# Mutating a nanobody against an OmpA-like protein

The target is an OmpA-like domain-containing protein from Burkholderiales, possibly just one domain of it.

Target sequence: MIEKLTPPPPPATRSLRNIAPKPVNVDLSINFDFDSARLQASSKPLLDNLAQAMNSERLSSLKFKVEGHTDAKGKPEYNQELSSRRAAAVQSYLTSQNVNADRLQSEGKGASDLLTPDKPLASENRRVRISLVP

Starting nanobody: QVQLVESGGGLVQAGGSLRLSCAASGRIPSNYAMAWFRRAPGKEREFVAAIEWSGGTTYYTDSVKGRFTISRDHAKNTVSLQMNSLRPEDTAVYYCAAIPILGLLLLLPDSWGQGTRVTVSA

## The site

The target offers a largely hydrophobic surface, built from strand residues V26, F64, I130 and L132, helix residues L50, A53 and M54, and loop residues L59 and L62. Its stretch from P21 to D27 and the positively charged R58 also take part.

The starting binder meets this surface with a leucine-rich CDR3 loop, helped by Y59 in CDR2. Numbering is sequential along each chain, with no antibody scheme. Every structure and binding outcome here is a prediction from modeling, not a measurement.

## Round 1: L to F at position 102

With this CDR3 mutation in place, predicted binding is far weaker than for the starting design. L102 nestles against target L50, M54, L59, F64 and I130, whereas the variant cannot be placed reliably. A rigid ring may fit this patch less well than branched leucine, which stays.

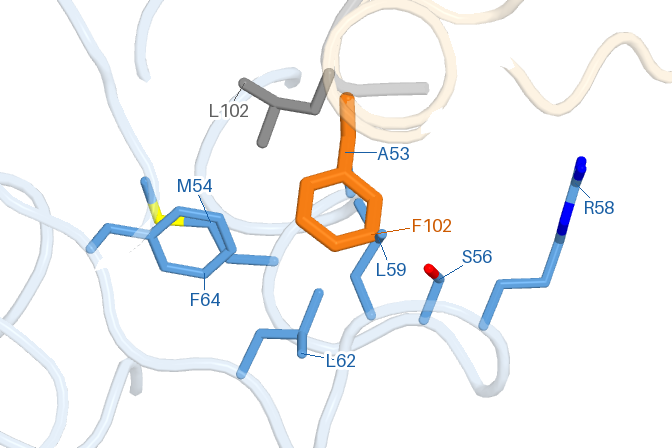
L to F at position 102, overlaid on the earlier pose, with the old side chain gray, the new one orange and target residues including M54, L59 and F64 blue. Here and below, any dashes link polar atoms that lie close in one sampled model; the text goes by what most predictions agree on, which may be fewer bonds.

## Round 2: E to Y at position 52

Next to the starting design, this CDR2 variant is predicted to bind better. E52 only grazes target D27, while Y52 hydrogen-bonds to its backbone, and binder Y59 gains a bond to the backbone of target N25. Removing a negative charge beside an aspartate may also help. This becomes the working design.

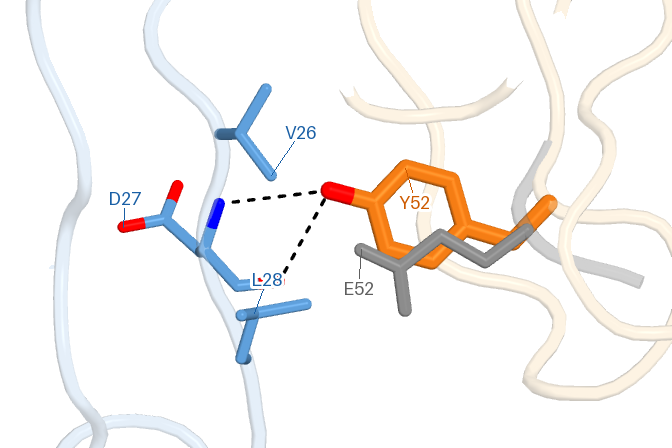
E to Y at position 52, with target V26, D27 and L28.

## Round 3: Y to Q at position 59

As far as predicted binding goes, this CDR2 mutation is highly detrimental. Y59 lies against target V24 and N25 and hydrogen-bonds to N25 and D27. No dependable pose emerges with glutamine, which can form hydrogen bonds but presumably cannot replace the ring's reach and flat surface. Y59 stays.

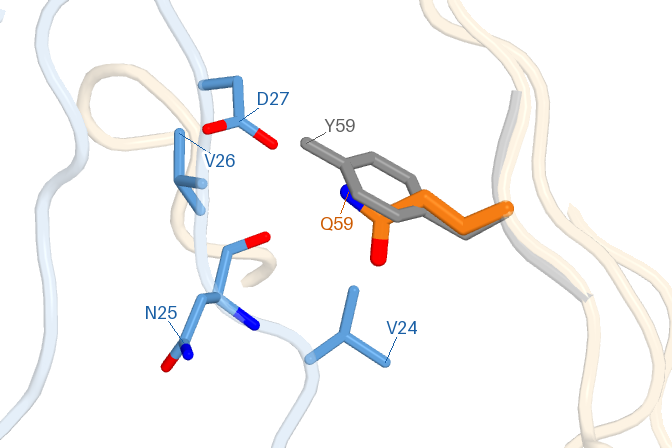
Y to Q at position 59, overlaid on the earlier pose beside target V24 through D27.

## Round 4: I to L at position 101

The computed result for this CDR3 mutation is weaker binding. Both side chains merely brush target V26 and L28, but the pose moves, and binder Y59 loses its packing against target N25 and its bond to the D27 backbone. Isoleucine may help position the binder, and it is kept.

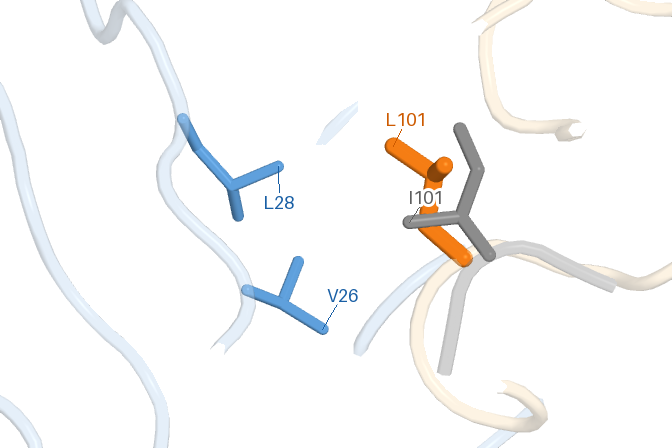
I to L at position 101, with target V26 and L28.

## Round 5: Y to D at position 52, L to H at 102, L to I at 105

With these three mutations in place, predicted binding is far weaker than for the working design, and the pose is uncertain. Aspartate returns a negative charge near target D27, histidine brings polarity to a hydrophobic patch, and isoleucine reshapes a side chain that meets target V26, F64 and L132. Any could be responsible, and none is kept.

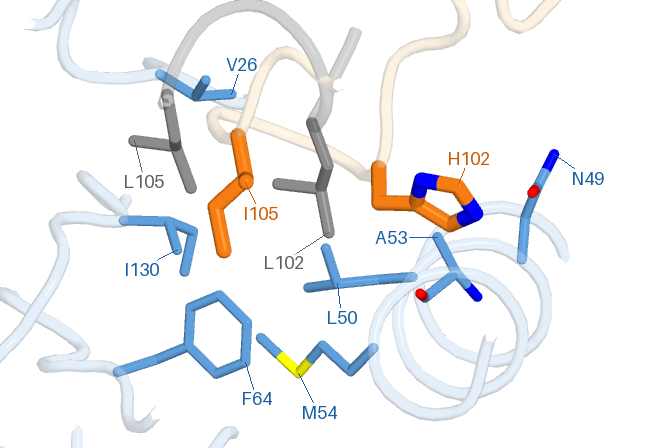
L to H at position 102 and L to I at 105, overlaid on the earlier pose near target V26, L50 and F64.

## Round 6: L to W at position 102

Next to the working design, the tryptophan variant is predicted to bind worse. It reaches target L28, L46 and N49 but leaves L59. As the pose adjusts, target R58 loses its hydrogen bond with binder L108 and its salt bridge with D110. Both aromatic residues tried alone here fall short, suggesting that shape matters more than bulk. L102 stays.

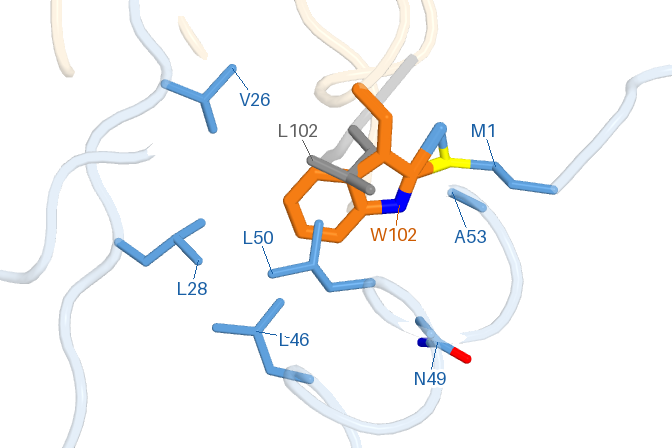
L to W at position 102, with target L28, L46, N49 and L50.

## Round 7: T to S at position 57

For predicted binding, this small CDR2 mutation is strongly detrimental. Neither residue holds a steady contact with the target, so local contacts do not explain the drop. The pose shifts, and binder F47, Y59 and L102 lose packing along target V24 to V26, though L102 gains target F64. The working design is unchanged.

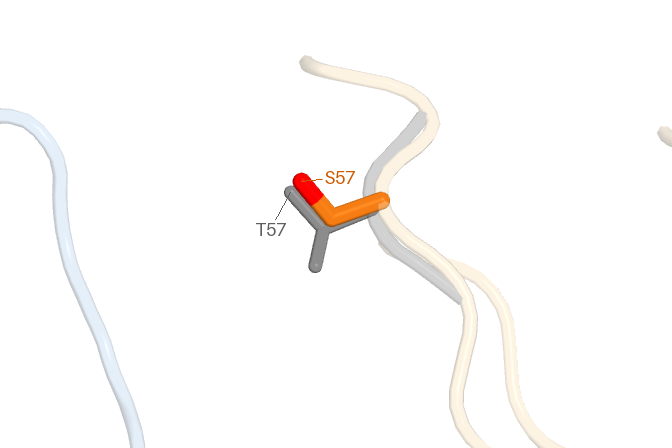
T to S at position 57, with the old binder overlaid on the new pose.

## Round 8: P to D at position 109

Modeling gives much weaker binding for this CDR3 mutation. P109 lightly touches target R58, so aspartate might seem a natural partner, yet the variant has no trustworthy pose. Proline's rigidity may be supporting the loop's shape, and it stays.

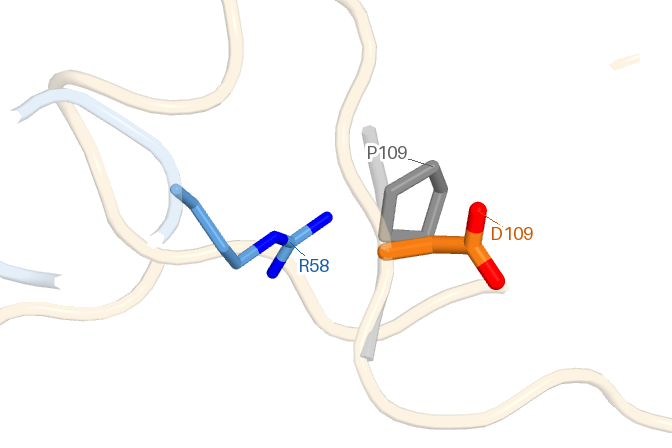
P to D at position 109, overlaid on the earlier pose beside target R58.

## Round 9: L to F at position 106

With phenylalanine at this CDR3 position, binding is expected to be far weaker. L106 rests against target L59, L62 and L132. The variant's placement is too uncertain to read contacts from, but the ring may be too bulky for that spot. L106 is retained.

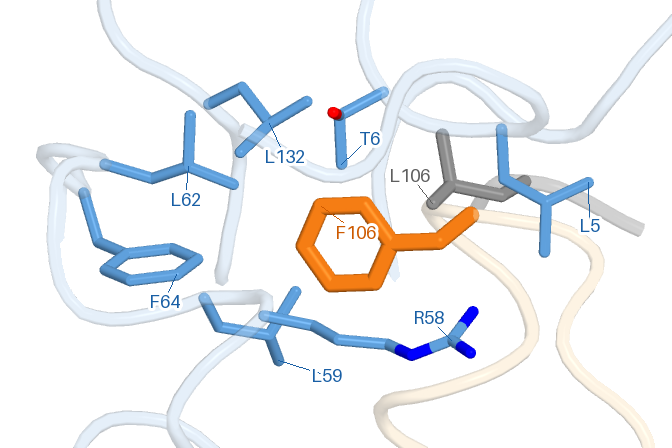
L to F at position 106, with target L59, L62 and L132.

## Round 10: G to F at position 103

Compared with the working design, this CDR3 variant is predicted to bind better. Glycine makes no lasting contact, whereas phenylalanine settles against target L59. In the shifted pose, binder L102 trades target V26 for F64, and the hydrogen bond and salt bridge to target R58 disappear. The added hydrophobic packing seems to outweigh those losses. F103 joins Y52 in the working design.

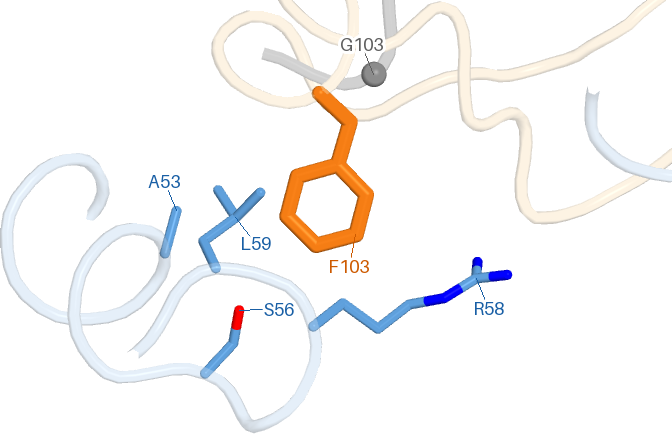
G to F at position 103, with target A53, S56, R58 and L59.

## Round 11: Y to I at position 52, F to L at 103, L to G at 107

As far as modeled binding goes, this combination is detrimental. I52 loses the hydrogen bond to the backbone of target D27, and G107 in CDR3 gives up packing against target P21, while L103 keeps target L59 and adds R58. The losses are plausible causes, but their effects cannot be separated. All three mutations are dropped.

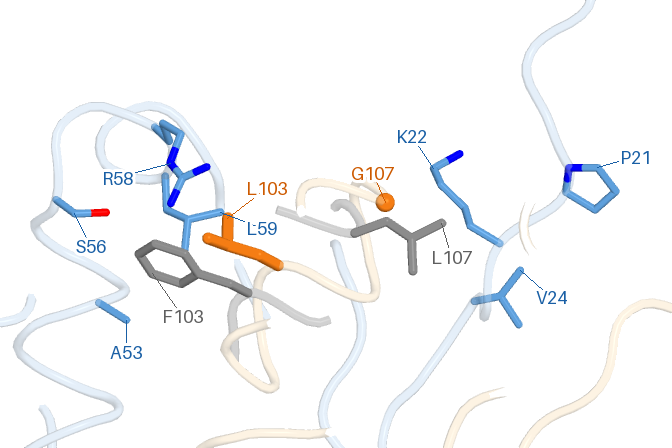
F to L at position 103 and L to G at 107, with target P21, K22, R58 and L59.

## Round 12: T to S at position 57

The computed result for this mutation, now alongside F103, is weaker binding. Again neither residue steadily touches the target, so the cause is unclear. The pose moves, separating binder framework residue F47 from target V24 and binder L105 from target I130. The working design is unchanged.

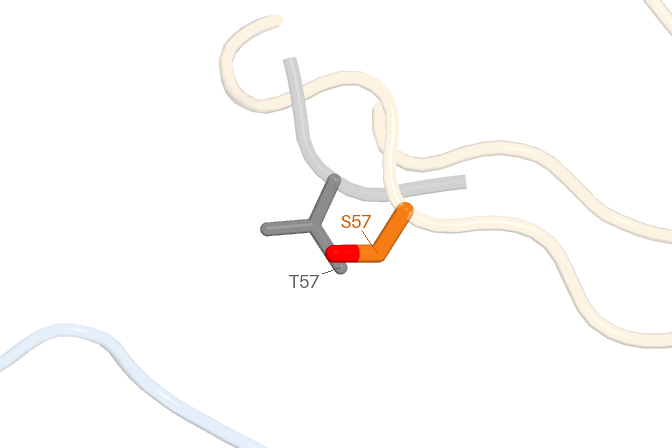
T to S at position 57, with no target residue near enough to draw.

## Round 13: L to Y at position 104

With tyrosine at this CDR3 position, predicted binding is far weaker. Both side chains meet target V24, but the pose changes: binder F47 loses that same valine, and Y59 loses its packing and hydrogen bond with target N25. The larger ring may disturb how these residues sit. Tyrosine is not kept.

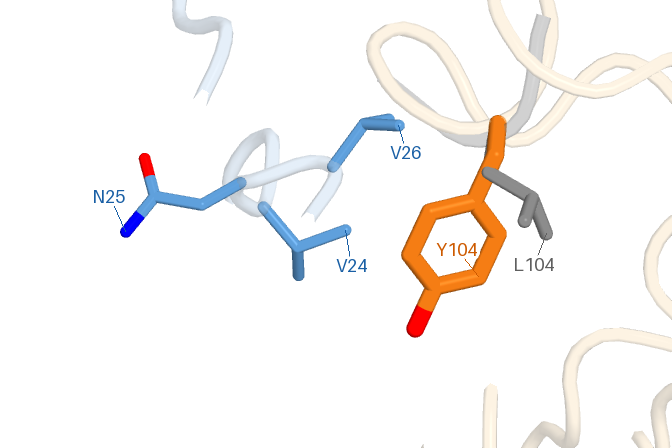
L to Y at position 104, with target V24, N25 and V26.

## Round 14: Y to N at position 52, T to S at 57, L to I at 104

Next to the working design, this variant is predicted to bind better. N52 preserves the bond to the backbone of target D27, a residue that S57 just brushes. I104 moves from target V24 to P23 and V26, and binder F47 and Y59 also shift onto P23.

No single mutation can take the credit. Serine alone lowers predicted binding in both earlier tries, so its effect may depend on its neighbors, or the other mutations may outweigh it. All three are carried forward.

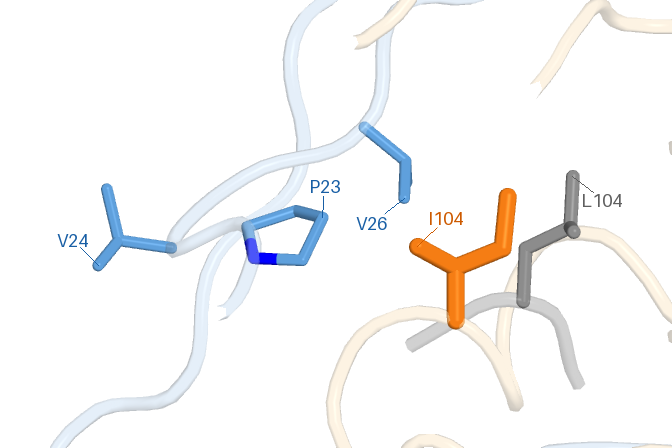
L to I at position 104, with target P23, V24 and V26.

## Round 15: L to N at position 105

For predicted binding, this CDR3 mutation is severely detrimental. L105 spans target V24 to V26, S131 and L132. Asparagine only skims target P11 and V24 to V26, and the binder adopts a different pose. A polar amide probably cannot replace that hydrophobic bridge, and L105 stays.

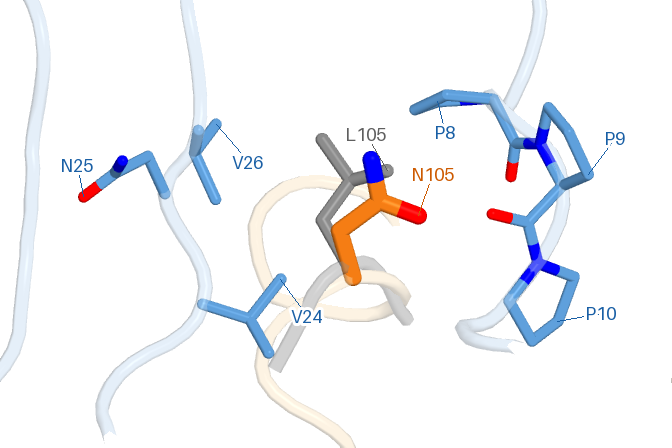
L to N at position 105, with the old binder overlaid on the new pose near target P8 to P10 and V24 to V26.

## The final design

The best design comes from round 14 and is predicted to bind far better than the start, with a confidently modeled interface. It carries E to N at position 52, T to S at 57, G to F at 103 and L to I at 104.

Final sequence: QVQLVESGGGLVQAGGSLRLSCAASGRIPSNYAMAWFRRAPGKEREFVAAINWSGGSTYYTDSVKGRFTISRDHAKNTVSLQMNSLRPEDTAVYYCAAIPILFILLLLPDSWGQGTRVTVSA

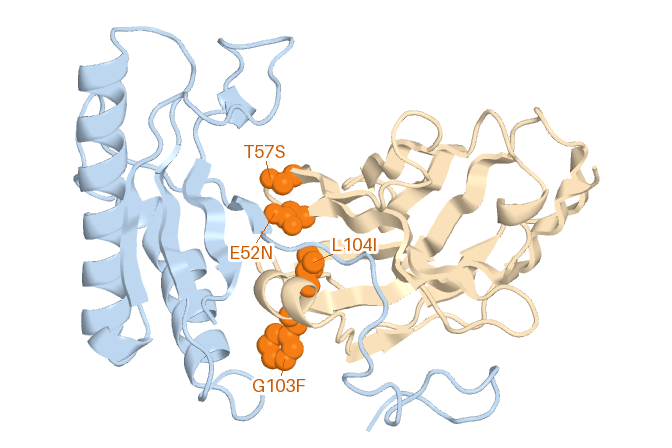
The final complex, with the target pale blue, the binder pale orange and side chains that differ from the start as orange spheres.

## What this target wants

The predictions favor a hydrophobic CDR3 with particular shapes. Leucines at binder positions 102, 105 and 106 cover the target's nonpolar surface, phenylalanine at 103 adds packing against target L59, and isoleucine suits 101 and, in the final combination, 104.

In CDR2, they favor tyrosine at 59 and an uncharged side chain at 52, such as tyrosine or asparagine, that hydrogen-bonds to the backbone of target D27. The salt bridge to target R58 appears expendable.

They argue against aromatic rings at binder positions 102, 104 and 106, asparagine at 105, aspartate in place of P109, and serine at 57 on its own. Within CDR3, extra bulk pays off only where it replaces a glycine that had no steady contact.